Client: What surface does this minibinder cover?

Consultant: A largely helical patch on a nucleotidyltransferase domain-containing protein from the Patescibacteria group, where hydrophobic side chains lie among polar and charged ones. Every structure and outcome here is computed, with no affinity measurements behind it.

Client: The target sequence is: MKQNYVRKLNLLFKNKLKKHGVVLAYLYGSQARGDVMAESDVDIAVLLDKKVKEEKYLDKTLKLSVLFGQLYPGKEIGILILNQTTPLLKQNAIVEGKELYIADKLQKIMFENKALHEYEDTKKLRNIFNYFLNLRLKNI

The 70-residue starting binder is: MKTAQERYEIFQEKKKENQESFEKVAEEYRKNFDNLSEEEKQEYRAALEFLMLGKETYDEILADIEKEMQ

Folding the sequences together gives this model.
């Protein structure tokens, strides 16, 4: 298997992601979006290092869309900042997405642990609420 | 959209990765214990506790998927 050229490009790109403070990146489907991002051809969910302050997130979104655009020439890039998303969107990225970048394995495991735990905690409440609501609506 | 079987396999692998990470962190803690500051010991303990929570989370997810497949 002769993949050395492809690996070299991936390493350089990984270094750029690290310099921008990216900890994880997932390629995820349009199903994970619920907004006007429907124009995006490629959707990337990223987790930023905790040292990246929230006031920088818009700037990071713009810079990362340009950077990922280099991987997907001619494609519109949508960036989702996982640090400020819901457990549902995090769970969708983790389960339905494909891993593009992992700064280190422990950081991924700890993020996924927390996100999935939070999703499972709220899932039970959502299921009870929806059951009760549907029962009430059916009896009208 | 992934099937219940596909999700089961994904979460089995994630559980396996979680357990492997727990063992690695635990081994580092044991080997370095005498050289760790109290602050560093607390960081290891917090990480190990979080990875133990992860096992419980994956067990719950897998059990729910098993019910779905029945």
């Amino acid at each position: 298997m002769k993949q050395n050229y492809v690996r070299k490009l991936n390493l350089l790109f990984k270094n750029k992601l690290k310099k921008h403070g990216v900890v994880l990146a997932y390629l995820y489907g349009s199903q994970a979006r619920g907004d006007v991002m429907a124009e995006s051809d490629v959707d990337i969910a990223v987790l930023l290092d905790k040292k990246v302050k929230e006031e920088k997130y818009l700037d990071k979104t713009l810079k990362l869309s340009v950077l990922f655009g280099q991987l997907y020439p001619g494609k519109e890039i949508g960036i989702l900042i996982l640090n400020q998303t819901t457990p549902l969107l995090k769970q969708n990225a983790i389960v339905e997405g494909k891993e593009l970048y992992i700064a280190d394995k422990l950081q991924k495991i700890m993020f996924e642990n927390k996100a999935l735990h939070e999703y499972e905690d709220t899932k039970k409440l959502r299921n009870i609420f929806n059951y009760f609501l549907n029962l009430r609506l059916k009896n009208i | 959209m992934k099937t219940a079987q596909e999700r089961y396999e994904i979460f089995q692998e994630k559980k396996k990765e979680n357990q492997e990470s727990f063992e690695k962190v635990a081994e580092e803690y044991r080997k370095n214990f005498d050289n760790l500051s109290e602050e560093e010991k607390q960081e290891y303990r917090a990480a190990l506790e979080f990875l133990m929570l992860g096992k419980e989370t994956y067990d719950e997810i897998l059990a729910d998927i098993e019910k779905e497949m029945q």

How do they meet?

Consultant: The binder's first helix sets Phe11 against target Val95 and Leu116, and its second sets Phe50 against target Met110, Asn113 and Lys114. Each mutant is built on and compared with the reference, the best design so far.

Client: What about arginine in place of Met1, asparagine in place of Glu17 and lysine in place of Gly54?

Consultant: That mutant is predicted to bind far more weakly. Originally, binder Glu17 pairs with target Lys108, while Met1 and Gly54 graze target Glu96 and Asn113, respectively. The mutant has no reliable placement, and the three effects cannot be separated.

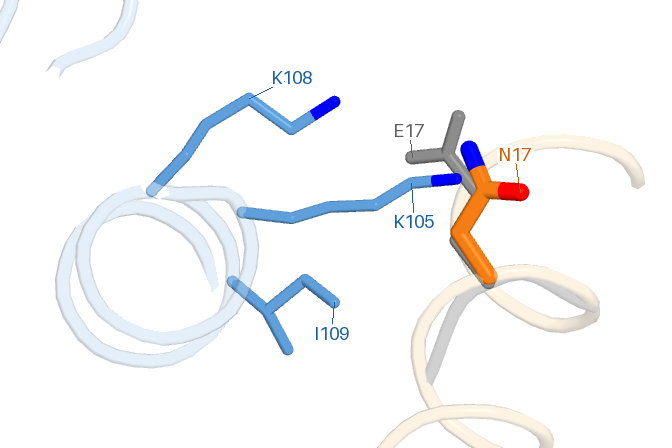
Asparagine (orange) in place of Glu17 (gray), overlaid on the earlier pose, with target Lys105, Lys108 and Ile109 in blue. In every panel, a dashed line is a polar contact in that particular model; the text follows the consensus of the predictions, so the two can differ.

Client: And aspartate in place of Glu56, in the second helix?

Consultant: The prediction is essentially unchanged. The edit keeps the charge, and neither side chain holds a lasting contact with the target. Glu56 stays.

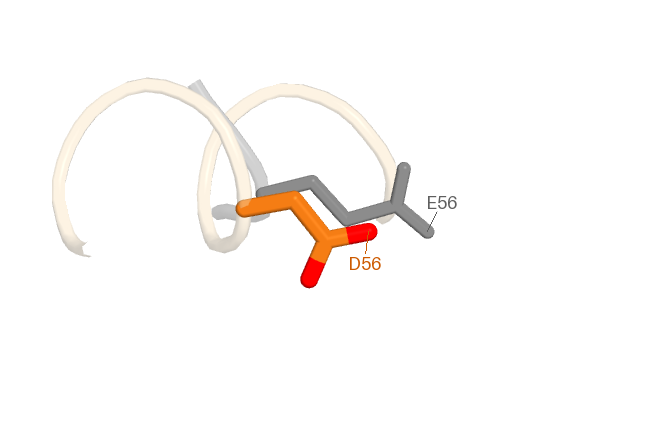
Aspartate in place of Glu56, with no target residue near enough to draw.

Client: How does tyrosine in place of Glu60 fare?

Consultant: It comes out far behind in the prediction. Binder Glu60, in the second helix, forms a salt bridge with target Lys124 despite lying near target Glu120. Tyrosine yields no dependable complex, so the bridge may matter more than the repulsion, or the ring may fit poorly.

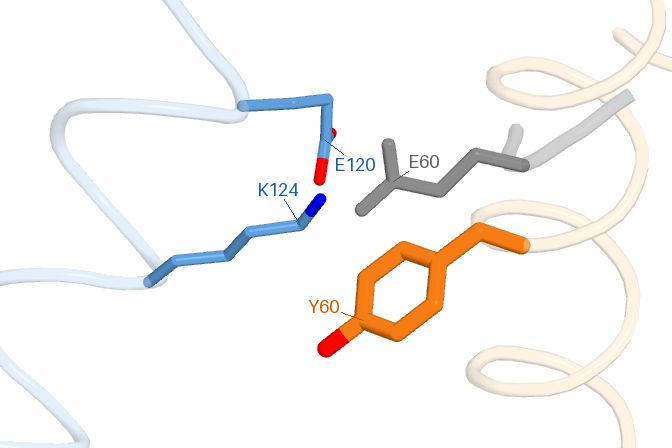
Tyrosine in place of Glu60, beside target Glu120 and Lys124.

Client: What does glycine in place of Leu53 do?

Consultant: It is computed to be favorable, and this mutant becomes the reference. Leucine rests against target His117 from the second helix, whereas glycine makes no persistent contact. The contacts do not explain the gain, and glycine usually destabilizes helices.

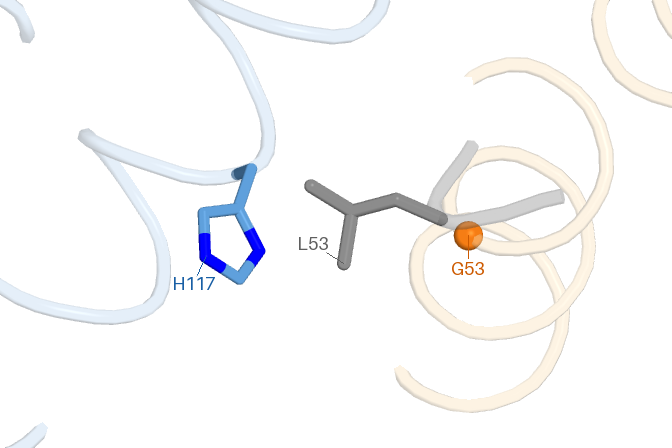
Glycine in place of Leu53, beside target His117.

Client: And glutamine in place of Lys14, in the first helix?

Consultant: Binding is predicted to be much weaker. Lysine lies against target Ile94 and forms salt bridges with target Glu99 and Glu112. Neutral glutamine cannot make such bridges, which may be why the mutant finds no convincing position.

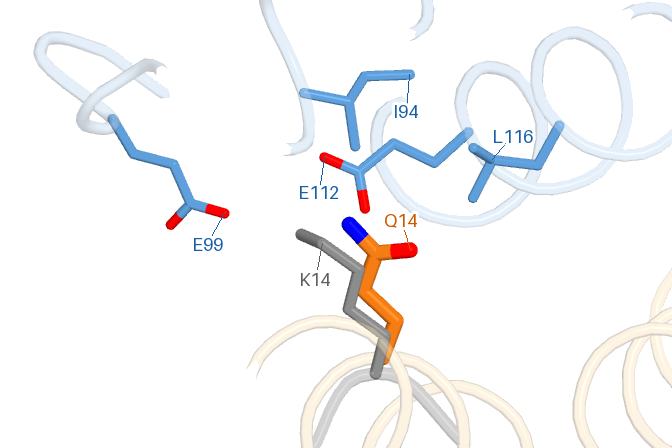
Glutamine in place of Lys14, overlaid on the earlier pose, with target Ile94, Glu99, Glu112 and Leu116.

Client: What of glycine in place of Lys14, methionine in place of Glu20 and alanine in place of Leu51?

Consultant: Together they are computed to be strongly unfavorable, and the binding geometry is uncertain. In the reference, Glu20 only brushes target Lys105, as Leu51 does target Ile109 and Asn113. Losing the lysine is a plausible cause, but the other edits may contribute.

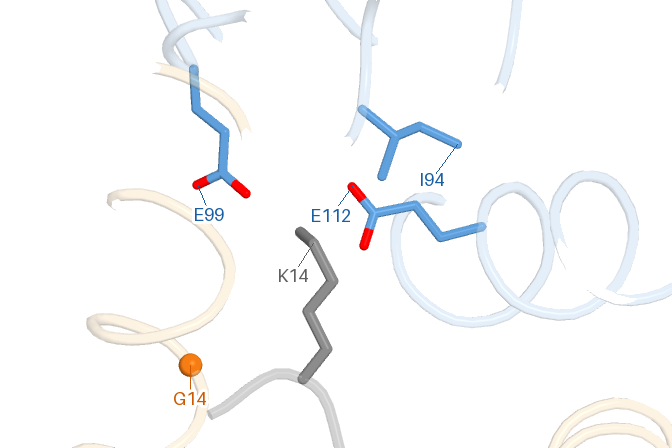
Glycine in place of Lys14, overlaid on the earlier pose, with target Ile94, Glu99 and Glu112.

Client: How about glutamine in place of Leu51 alone?

Consultant: The prediction puts it far behind, with no trustworthy pose. This second-helix leucine's faint contacts with target Ile109 and Asn113 hardly explain that. Perhaps its hydrophobic side chain supports the binder's own fold.

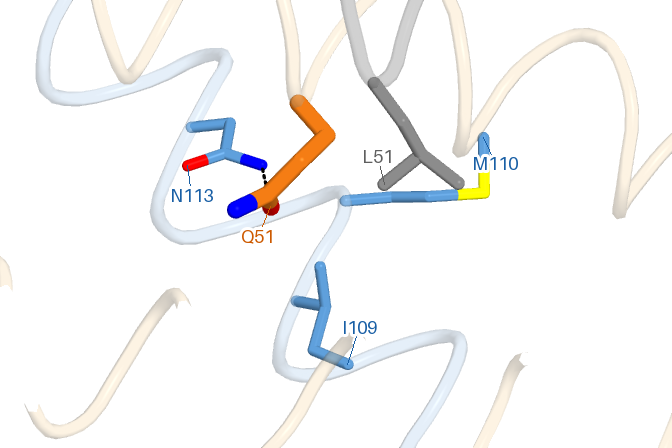
Glutamine in place of Leu51, near target Ile109, Met110 and Asn113.

Client: And valine in place of Phe50?

Consultant: This mutant is predicted to bind more tightly and becomes the reference, keeping Gly53. Valine meets target Met110, Asn113 and Lys114, as the ring does. Binder Ala47 now also reaches target Met110, and binder Leu51 reaches target Leu106, suggesting that less bulk lets the helix settle closer.

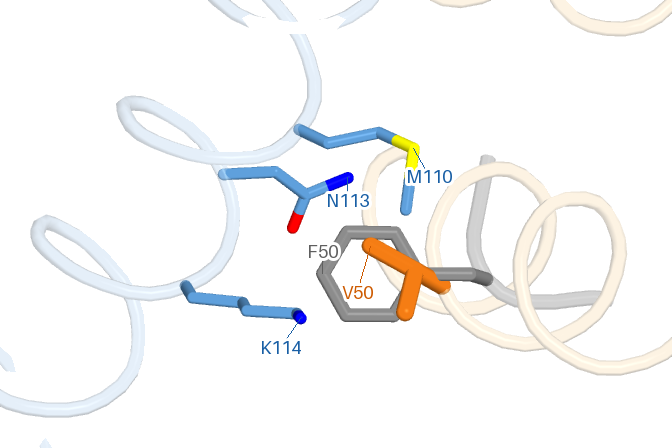
Valine in place of Phe50, against target Met110, Asn113 and Lys114.

Client: What happens with asparagine in place of Glu17 by itself?

Consultant: It comes out about level in the prediction, so Glu17 stays. The first helix's salt bridge to target Lys108 gives way to glancing contacts with target Lys105 and Ile109. That bridge seems dispensable, which casts suspicion on Arg1 or Lys54 in the earlier triple mutant, although the reference differs.

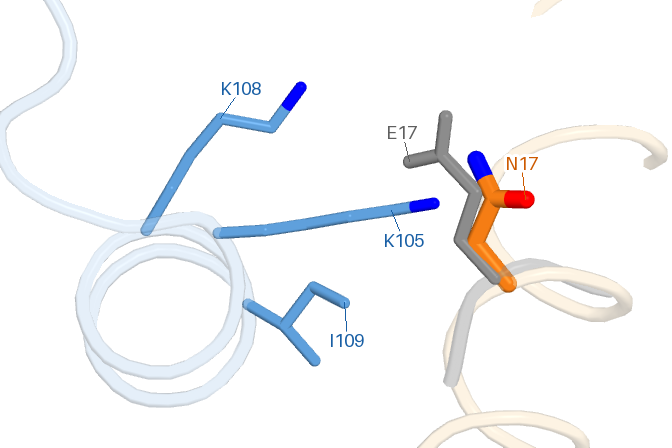
Asparagine in place of Glu17, near target Lys105, Lys108 and Ile109.

Client: What about leucine in place of Thr57, in the second helix?

Consultant: Predicted binding is much the same, and Thr57 remains. Both residues lie against target Leu116 and His117. Leucine adds target Asn113 while binder Val50 loses target Lys114, possibly an even trade.

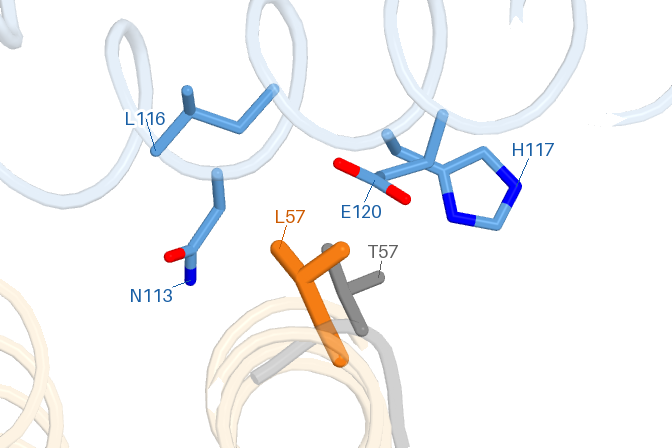
Leucine in place of Thr57, with target Asn113, Leu116, His117 and Glu120.

Client: And serine in place of Ala47, on that same helix?

Consultant: It is computed to be roughly neutral and is not kept. Either small side chain touches target Met110, and the hydroxyl gains no evident partner.

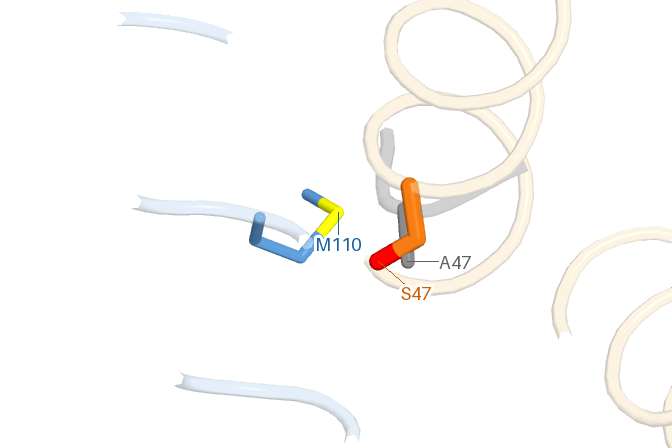
Serine in place of Ala47, beside target Met110.

Client: How does methionine in place of Lys14 do?

Consultant: The mutant is predicted to bind more weakly. Methionine nestles against target Ile94 and Glu112 but loses lysine's salt bridge to Glu112. A long nonpolar chain apparently cannot replace the charge.

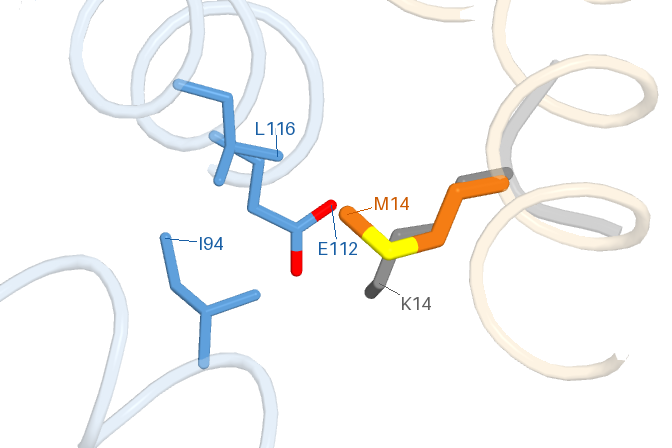
Methionine in place of Lys14, with target Ile94, Glu112 and Leu116.

Client: What about lysine in place of Arg7, isoleucine in place of Val50 and leucine in place of Glu60?

Consultant: That combination falls far behind in the prediction. Position 7, in the first helix, still touches target Val95, but position 50 loses target Lys114, position 60 loses its bridge to target Lys124, and binder Thr57 leaves target His117. The broken bridge echoes the tyrosine mutant, though no edit is isolated here.

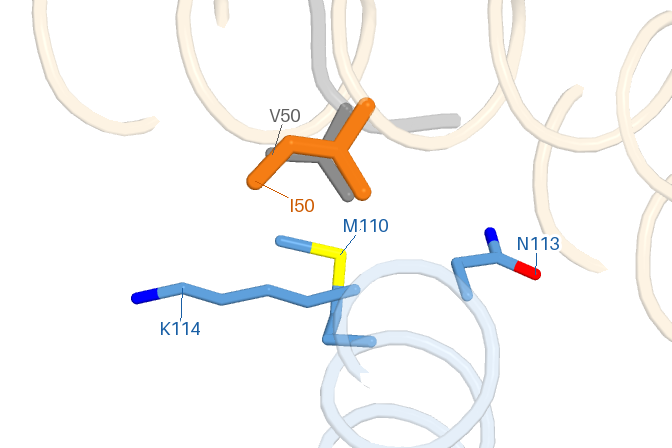
Isoleucine in place of Val50, with target Met110, Asn113 and Lys114.

Client: And glutamine in place of Val50, glutamine in place of Gly53 and histidine in place of Ile61?

Consultant: This mutant comes out ahead in the prediction, and all three second-helix edits enter the reference. Gln50 gives up target Lys114 but keeps touching target Met110, and hydrogen-bonds to its backbone and to target Asn113. Where Ile61 simply touches target Glu120, His61 hydrogen-bonds to it and lies against target Leu116 and Tyr119. Gln53, like glycine, has no steady partner. The new hydrogen bonds may explain the gain, but the credit belongs to the set.

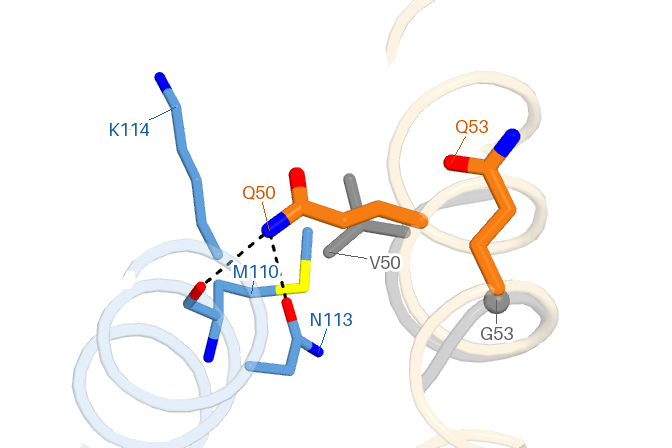
Glutamine in place of both Val50 and Gly53, with target Met110, Asn113 and Lys114.

Client: What of leucine in place of Gln50, valine in place of Thr57 and glutamate in place of Ala63?

Consultant: They are computed to be highly unfavorable. Leu50 touches target Met110, Asn113 and Lys114 without glutamine's hydrogen bonds. Val57 retains target Leu116 and His117, and position 63 makes no lasting contact either way. The missing bonds may matter, but binder Glu17 and Ser21 also lose target Ile109, and the cause remains unresolved.

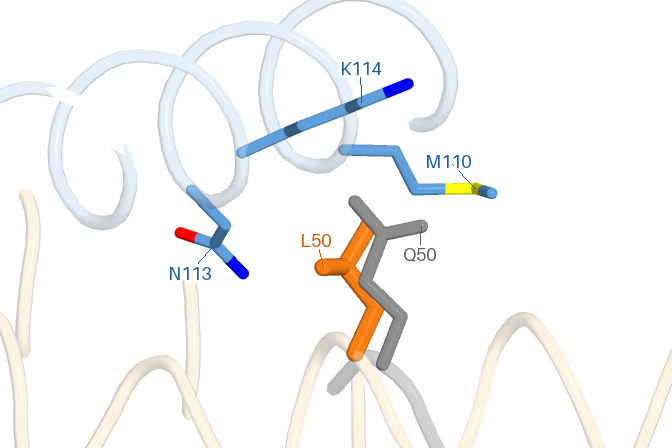
Leucine in place of Gln50, with target Met110, Asn113 and Lys114.

Client: And arginine in place of Lys14, phenylalanine in place of Tyr58 and alanine in place of Asp64?

Consultant: The mutant is predicted to bind far more weakly, and its placement is unreliable. In the reference, Lys14 pairs with target Glu112, while on the second helix Tyr58 covers target Asn113 and Leu116, and Asp64 pairs with target Lys123. Arginine's shape, the missing hydroxyl or the lost acid could each be responsible.

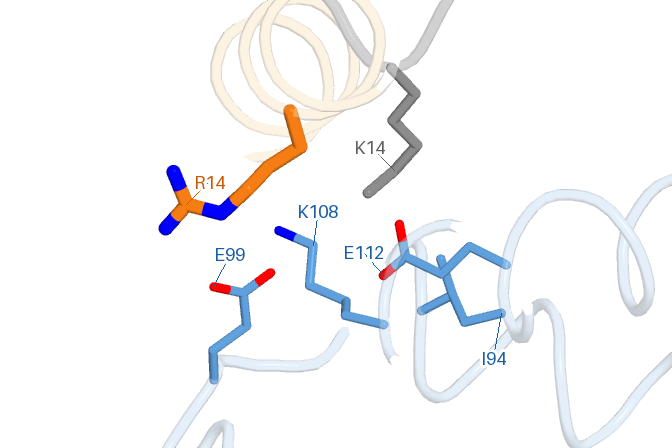
Arginine in place of Lys14, overlaid on the earlier pose, with target Ile94, Glu99, Lys108 and Glu112.

Client: Which design is best overall?

Consultant: The one with glutamine in place of Phe50, glutamine in place of Leu53 and histidine in place of Ile61. It comes out far ahead of the start in the prediction, with a confidently modelled interface.

Its sequence is: MKTAQERYEIFQEKKKENQESFEKVAEEYRKNFDNLSEEEKQEYRAALEQLMQGKETYDEHLADIEKEMQ

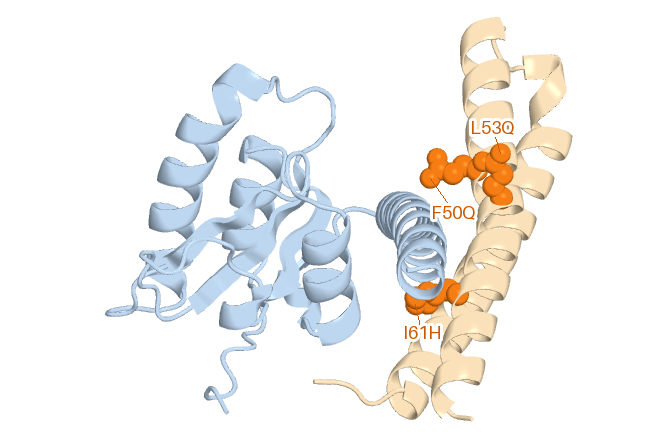
The final complex, with the target pale blue, the binder pale orange and the changed side chains Gln50, Gln53 and His61 as orange spheres.

Client: So what does this target want from a binder?

Consultant: The predictions favor hydrophobic contact supported by well-placed polar groups. Binder Phe11 and Tyr58 cover target Leu116, while binder Lys2 and Asn18 hydrogen-bond to the target's Val95 backbone and Asn113, respectively, though none of these is edited alone. Single edits support lysine at 14, facing target Glu112, glutamate at 60, facing target Lys124, and leucine at 51. At 50, valine is preferred to phenylalanine, and hydrogen-bonding glutamine does better still when accompanied by Gln53 and His61.

Binder positions 17, 47, 56 and 57 tolerate the single edits tried. The predictions argue against removing the charge at 14 or 60, making 51 polar, or keeping a bulky ring at 50.